Client: What surface of the target does this binder cover? The target is the CapF C-terminal domain-containing protein from Clostridium, annotated as a capsular polysaccharide assembling protein, and the binder is a 73-residue minibinder.

Target sequence, possibly a single domain: MESQGFKIIKLATYNKRLNDEDKYGRIMTEKGELAILPADDINFLAYCDFIKGKEPRGNHYHKEKIEYLYVCKGRLKVYIKKAEDLEAEVHTFEMQGGDIVCIETGYTHAVEAIEEGYGIEFSKTKQEIIKQDSFYEKITEI

Starting binder: MSKAEELLEMARGLAGGGTSTSDFVKELEKLSKEELKEIIEFFEEALEEEDNPNIQNSLSMGISAAKYVLKKK

Modelled complex:
């Protein structure tokens, strides 16, 4: 079966605590949000801002790194395409606060801020593997 | 500083966003096929000597961008 190259993870929202059977979710209270992310055994974690009106982040794919991006705040337009396949279509969708995308290897991706914010990128891929793992392909108009 | 050295310095800043990827690609597009091949070799030599993993990632991006531009010529 042909893969889409990405998977959206919608975290459930709770107003006090997670259900007993749940390991991950967004706890939304008067104190704000505490999001417990599906980040077991990660080897890479980065914080990034999303700034409107600037060039997209990305326009690259990875051969080893499986990338997760959690949008803490804001709204993103996401572009994804099977890497280096001239016949492949660029798929687009939006993400906002509370959304996670998992991007598979071999898929070029880029993000643009529709609304400014910030997010957390994480991956289980070991750092020592990543030293030659970013491959450029322009899939955005700008 | 030579043009090749300037491009190498730009490439070293790609992964963190210190160098605009769009600006870097525009500079590469000004080069001939032969100049791009020379730049790729220069970057590959620099990558072999580089110990910092973040800079290695940046140089890998630079090499990939240069190959992308070369393929389009």
């Amino acid at each position: 079966m042909e893969s889409q190259g990405f998977k959206i993870i919608k975290l459930a929202t709770y107003n006090k605590r997670l259900n007993d059977e749940d390991k991950y979710g967004r706890i939304m209270t008067e104190k704000g949000e505490l999001a417990i992310l599906p980040a077991d055994d990660i080897n890479f974690l980065a914080y990034c801002d999303f700034i409107k009106g600037k060039e997209p982040r990305g326009n690259h794919y990875h051969k080893e790194k499986i990338e997760y991006l959690y949008v803490c705040k804001g709204r993103l337009k996401v572009y994804i395409k099977k890497a280096e396949d001239l016949e492949a279509e660029v798929h687009t969708f939006e993400m906002q606060g509370g959304d996670i995308v998992c991007i598979e290897t071999g898929y070029t991706h880029a993000v643009e801020a529709i609304e400014e914010g910030y997010g957390i990128e994480f991956s289980k891929t070991k750092q020592e593997i990543i030293k030659q793992d970013s491959f450029y392909e322009k899939i955005t108009e700008i | 500083m030579s043009k090749a050295e300037e491009l190498l310095e730009m490439a070293r800043g790609l992964a963190g966003g210190g160098t605009s990827t769009s600006d870097f690609v525009k500079e590469l597009e000004k080069l001939s096929k032969e100049e791009l091949k020379e730049i790729i070799e220069f970057f590959e030599e620099a990558l072999e000597e580089e110990d910092n993993p973040n800079i290695q990632n940046s140089l890998s991006m630079g090499i990939s961008a240069a190959k992308y531009v070369l393929k389009k010529k």

Consultant: Mostly a loop, target K131 to E137, along with target E55. Binder helix 4 lies along that loop, while helix 2 reaches E55 and Y136. All structures and binding effects here are computed predictions, not measurements. Each mutant is made from the reference, the best binder so far, and compared with it.

Client: Would Y68K tighten or loosen the grip on the target?

Consultant: Loosen it greatly, by prediction. Binder Y68, in helix 4, rests against target Y136 and E137, and with lysine no reliable binding position emerges. A flexible, charged side chain may be a poor neighbor for the Y136 ring.

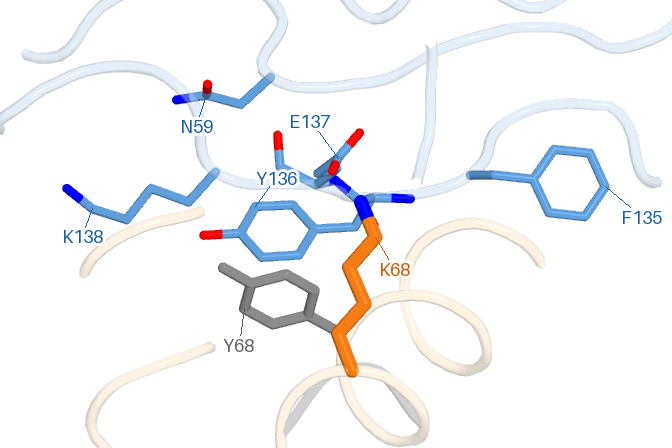
Y68K laid onto the reference pose near target Y136 and E137, with the old side chain gray, the new one orange and target residues blue. The close-ups each come from a single predicted structure, whose polar contacts are dashed; only those that persist from model to model count as bonds in the text.

Client: Is the binder worse than the reference after V25W?

Consultant: Yes, it is predicted to bind far worse. Binder V25, in helix 2, also meets target Y136. The tryptophan mutant has no dependable pose, perhaps because its double ring overfills a valine-sized space.

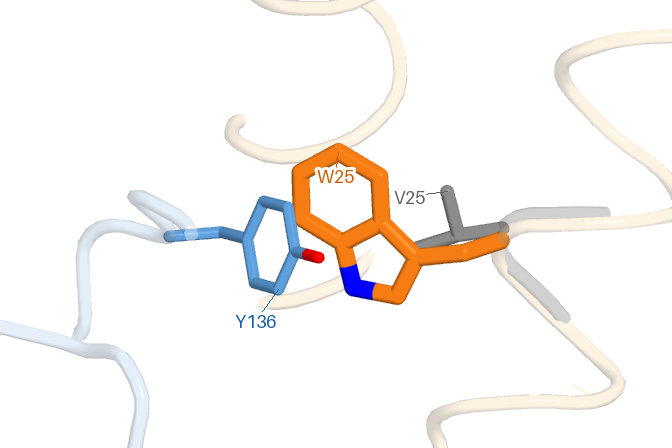
V25W laid onto the reference pose, with target Y136.

Client: What's Y68W likely to do to binding?

Consultant: Likely nothing. Tryptophan keeps the contact with target Y136 and exchanges E137 for K138. One aromatic face seems to serve about as well as the other here, and tyrosine stays.

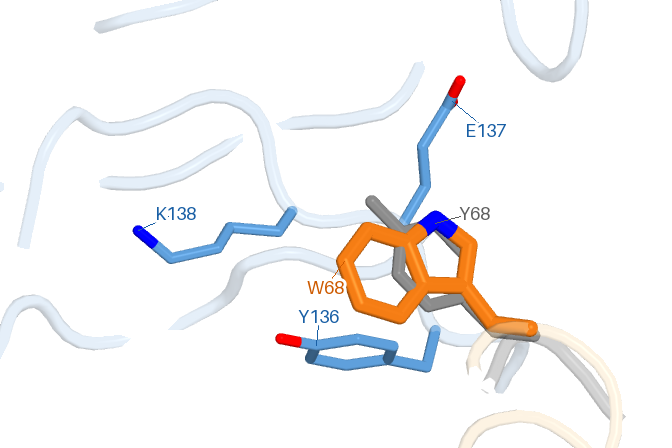
Y68W with target Y136, E137 and K138.

Client: Should the combination of L47E, N57D and Y68A be avoided?

Consultant: Not necessarily; it's predicted to be neutral, so the reference stands. In helix 3, binder residue 47 goes from leaning on target Q132 to hydrogen-bonding with its backbone. In helix 4, D57 keeps the asparagine's bond to target S134 but loses the backbone bond to K131, and A68 only grazes target Y136. Binder S60 gains a bond to the target S134 backbone, and binder S64 settles against Y136. Gains and losses may cancel.

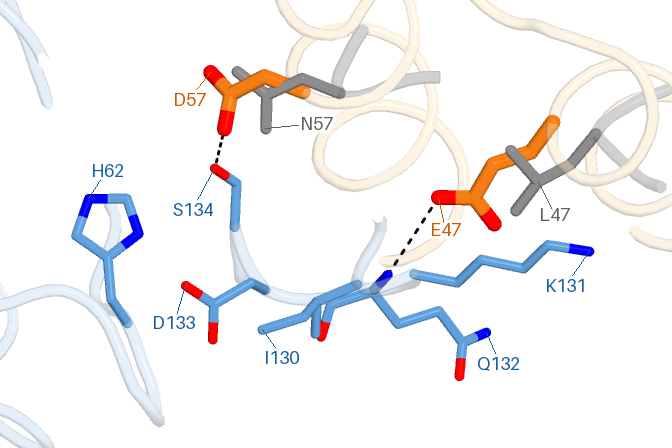
N57D and L47E with target K131, Q132 and S134.

Client: If I39L, N57Y and Y68K were made together, would binding suffer?

Consultant: Yes, predicted binding would suffer badly, with no credible pose. Binder I39, in helix 3, has no lasting target contact, whereas N57 bonds to target K131 and S134. Y68K is very damaging alone, so this says little about the other two substitutions.

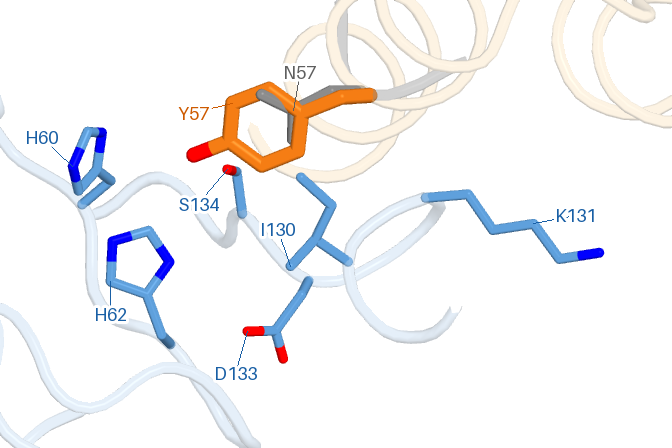
N57Y laid onto the reference pose, with target K131, D133 and S134.

Client: I'm curious whether Q56R leaves the target bound more firmly than the reference does.

Consultant: Yes, more firmly in the model, and this mutant becomes the reference. In helix 4, glutamine lies against target K131, while arginine hydrogen-bonds to the backbone of target Q127 and I130. Its length and several donor groups suit exposed carbonyls. Binder S60 also gains bonds to the backbone of target D133 and S134. Together these apparently outweigh losing binder N57's backbone bond to target K131 and binder Y68's contact with target E137.

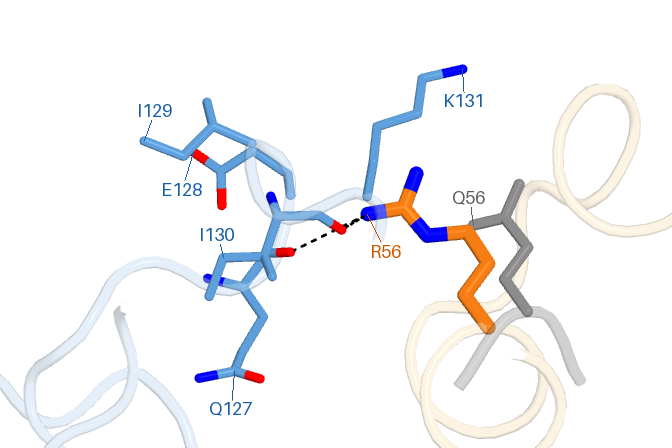
Q56R with target Q127, I130 and K131.

Client: Would Y68V tighten or loosen the grip?

Consultant: The prediction is that it loosens sharply. Binder Y68 lies against target Y136, and with valine the complex has no trustworthy arrangement. Lost ring contact may contribute, but alanine is tolerated in the earlier triple mutant, so size alone doesn't explain it.

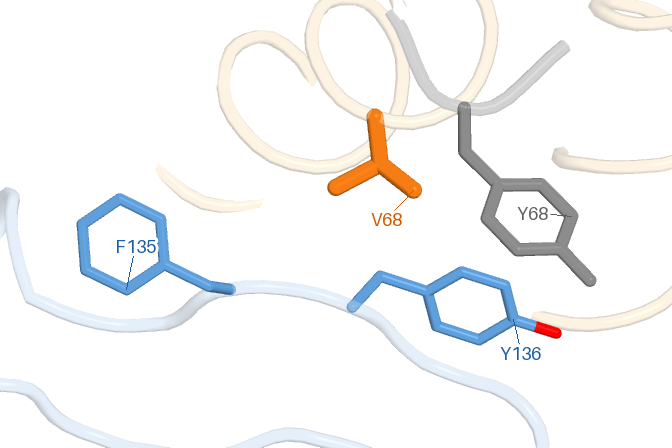
Y68V with target F135 and Y136.

Client: Is the binder worse after N54Q, R56L and M61I, all in helix 4?

Consultant: Yes, its computed binding is much worse, and no convincing pose remains. Binder N54 has no regular target contact, but R56 bonds to the backbone of target Q127 and I130, which a leucine side chain cannot do. Binder M61 lies against target H60 and Y136, where branched isoleucine may fit differently. The blame can't be assigned to any one substitution.

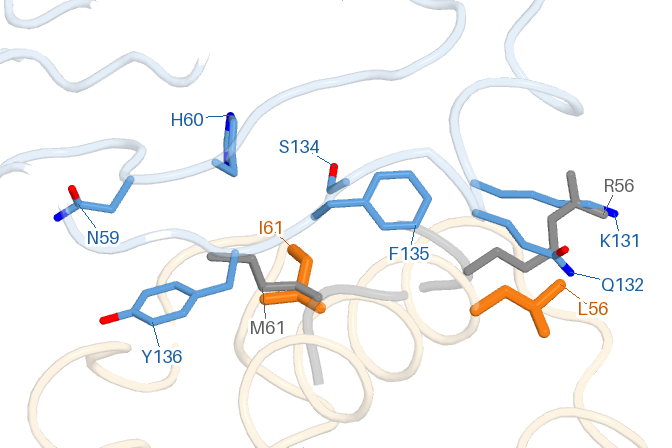
R56L and M61I with target H60, K131 and Y136.

Client: What's S22I likely to do to binding?

Consultant: Likely enhance it, and the reference now takes on I22. This helix 2 residue bonds to target E55 through its backbone. Isoleucine keeps that bond and adds contact with target E55 and I142, plausibly covering nonpolar surface that serine leaves open. Binder Y68 regains target E137, though binder R56 loses its bond to target Q127.

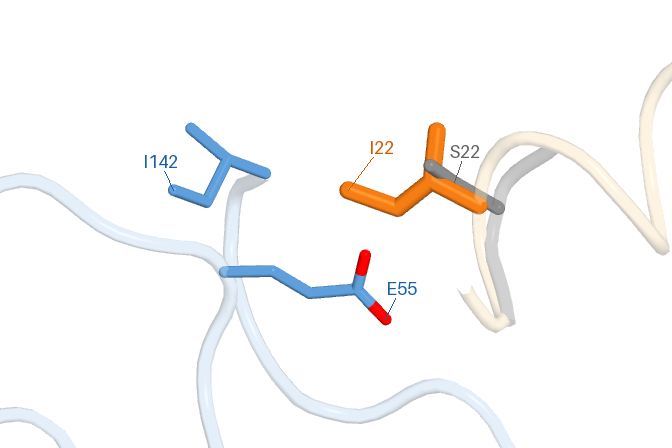
S22I with target E55 and I142.

Client: Should R56Q be avoided?

Consultant: Yes, predicted binding drops, so arginine stays. Glutamine removes a positive charge near target K131, but gives up the bond to the target I130 backbone and only brushes K131 and Q132. Binder S60 also loses its bond to target D133 and its close fit against S134. The arginine's bonding seems worth any repulsion.

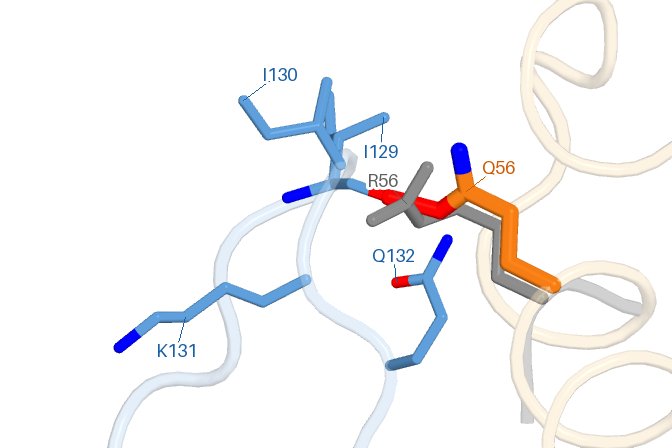
R56Q with target I130, K131 and Q132.

Client: If L47A, M61E and Y68V were made together, would binding suffer?

Consultant: No, modelled binding would actually improve, and all three enter the reference. Binder A47 gives up the leucine's contact with target Q132, and V68 touches target Y136 but not E137. Like methionine, binder E61 lies against target H60 and shares a backbone bond with S134. It loses contact with Y136 but adds hydrogen bonds to H60 and S134, both good partners for a carboxylate. Those bonds may be why valine is now tolerated at 68, although this mutant can't separate the three effects.

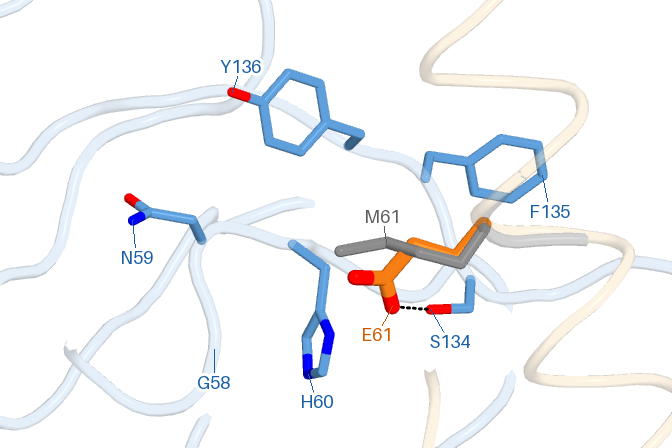
M61E with target H60, S134 and Y136.

Client: I'd appreciate your insight on whether E61Q leaves the target bound more firmly.

Consultant: No, far less firmly, according to the prediction. Binder E61 bonds to target H60 and S134, and the glutamine mutant finds no reliable placement. The two side chains are almost the same shape, which suggests that this reference depends on the charge or on having two acceptor oxygens.

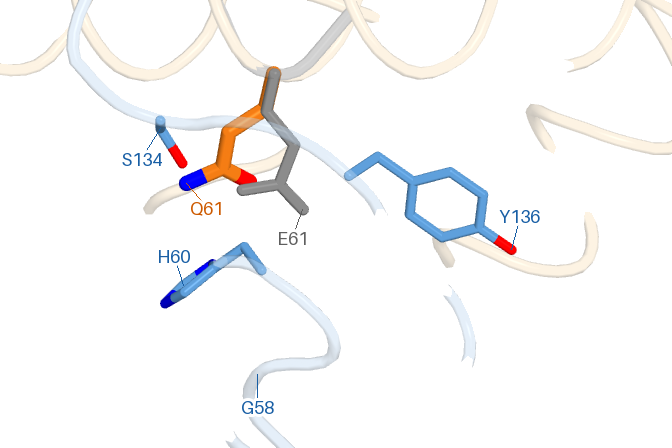
E61Q laid onto the reference pose, with target H60 and S134.

Client: Would S20A, I63L and A65I together tighten or loosen the grip?

Consultant: They're expected to loosen it severely, leaving no well-defined complex. Binder S20, in the loop before helix 2, hydrogen-bonds to target E55, and alanine lacks its hydroxyl. In helix 4, I63 just skims target Q132, while A65 sits against target Y136, where isoleucine could be too bulky. Any of the three might be responsible.

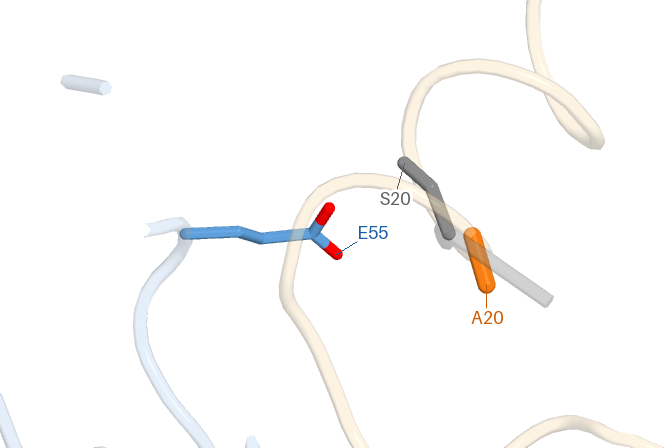
S20A laid onto the reference pose, with target E55.

Client: Is the binder worse after E48K?

Consultant: No, it's predicted to bind about the same, and the reference keeps glutamate. Binder E48, in helix 3, makes only glancing contact with target K131, and lysine makes no steady contact. Tolerating a charge reversal suggests this position contributes little.

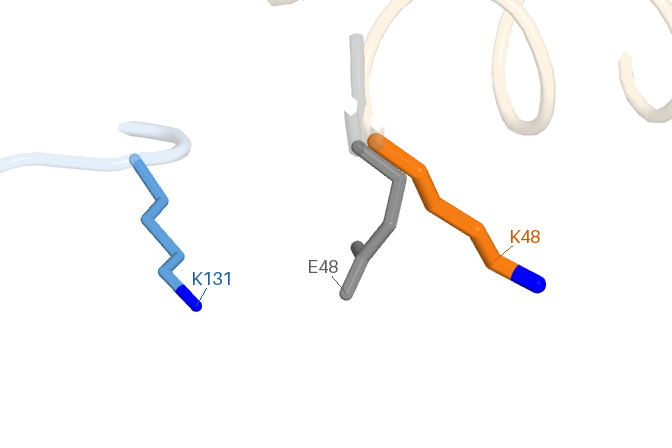
E48K with target K131.

Client: What's I63F likely to do to binding?

Consultant: Likely diminish it a great deal. Binder I63 hardly reaches target Q132, and phenylalanine has no persistent target contact. Yet the binder shifts, and its I22 loses the backbone bond to target E55. The contacts at 63 don't explain this; the ring may disturb how the binder's own helices fit together.

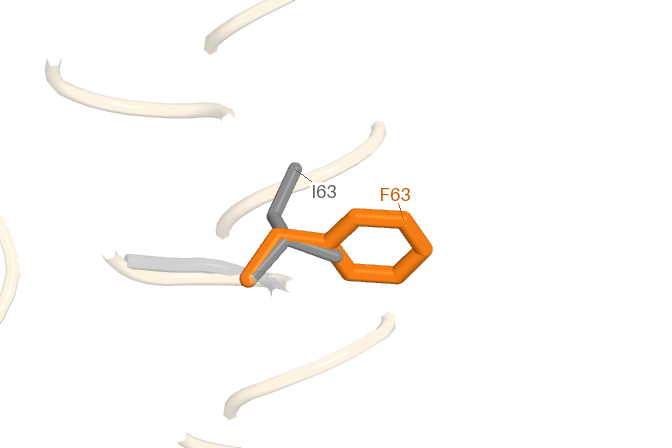
I63F, with the old binder laid onto the new pose and no target residue near enough to draw.

Client: Should V25F be avoided?

Consultant: Yes, computed binding falls steeply. Valine's contact with target Y136 gives way to a complex with no settled pose. As with tryptophan, the likely trouble is a ring too large for the space.

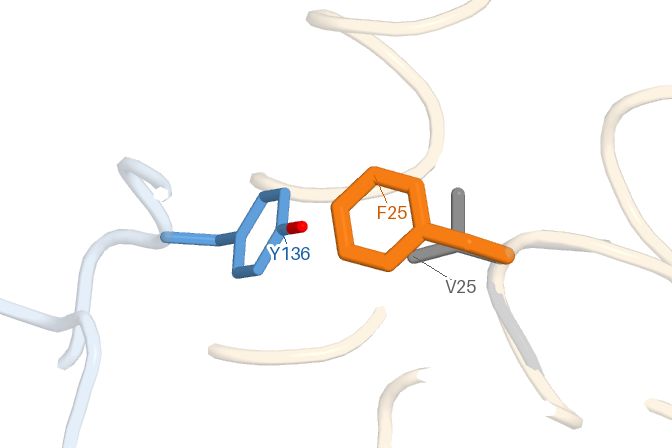
V25F laid onto the reference pose, with target Y136.

Client: If S64N were made, would binding suffer?

Consultant: Yes, it's predicted to suffer heavily. Binder S64, in helix 4, nestles against target F135 and Y136 and bonds to the Y136 backbone. Asparagine can also hydrogen-bond, but yields no believable pose, probably because it needs more room so close to the target's main chain.

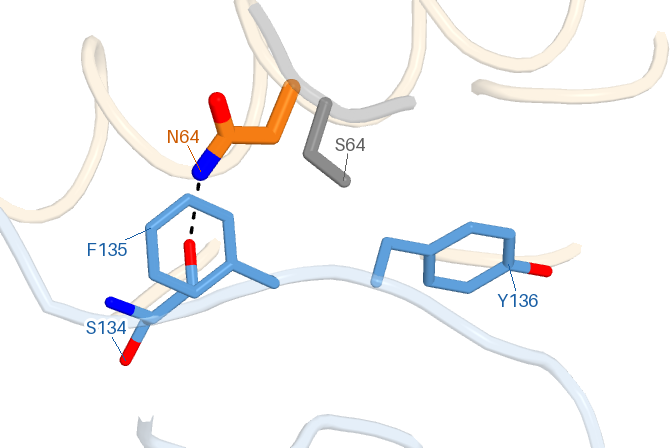
S64N with target S134, F135 and Y136.

Client: I'm curious whether V68F leaves the target bound more firmly.

Consultant: No, less firmly in the model, so valine stays. Both side chains lie against target Y136, so the contacts don't explain the drop. What suits position 68 seems to depend on the rest of the binder.

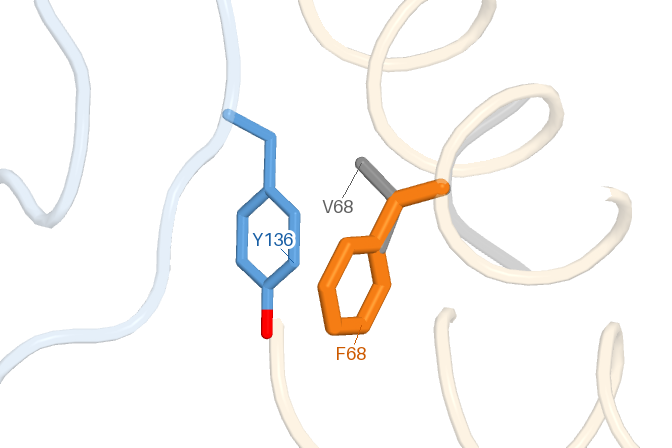
V68F with target Y136.

Client: Which binder comes out best overall?

Consultant: The one carrying S22I, L47A, Q56R, M61E and Y68V. It is predicted to bind far better than the starting binder, with a confidently modelled interface.

Final binder: MSKAEELLEMARGLAGGGTSTIDFVKELEKLSKEELKEIIEFFEEAAEEEDNPNIRNSLSEGISAAKVVLKKK

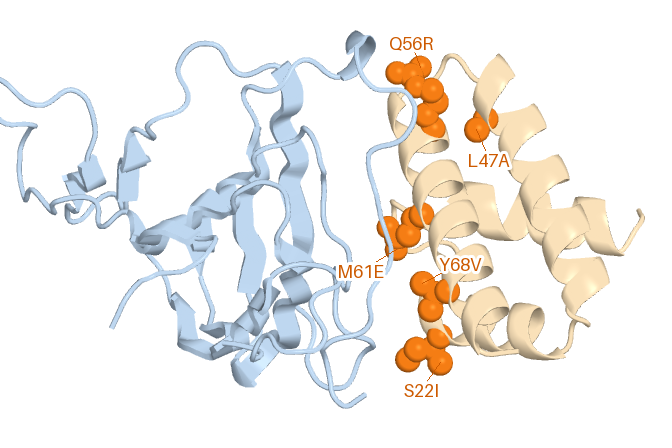
The whole final complex, with the target pale blue, the binder pale orange and side chains that differ from the start as orange spheres.

Client: So what does this target want from a binder?

Consultant: The predictions favor hydrogen bonds to its exposed backbone. That means a long donor, arginine, at binder 56 for target Q127 and I130, and small serines at 60 and 64 along target D133 to Y136. They also favor glutamate at binder 61, facing target H60 and S134. Target E55 is held by binder S20 and the backbone of 21 and 22, with nonpolar isoleucine at 22 reaching target I142.

Around target Y136, the favored binder has compact side chains: T21, V25, A65 and V68. Position 68 depends on context, since valine fares well only in the mutant that also brings A47 and E61. The predictions argue against large rings at 25 and 63, asparagine at 64, glutamine at 56 or 61, and lysine at 68, with phenylalanine there also a loss in the final binder.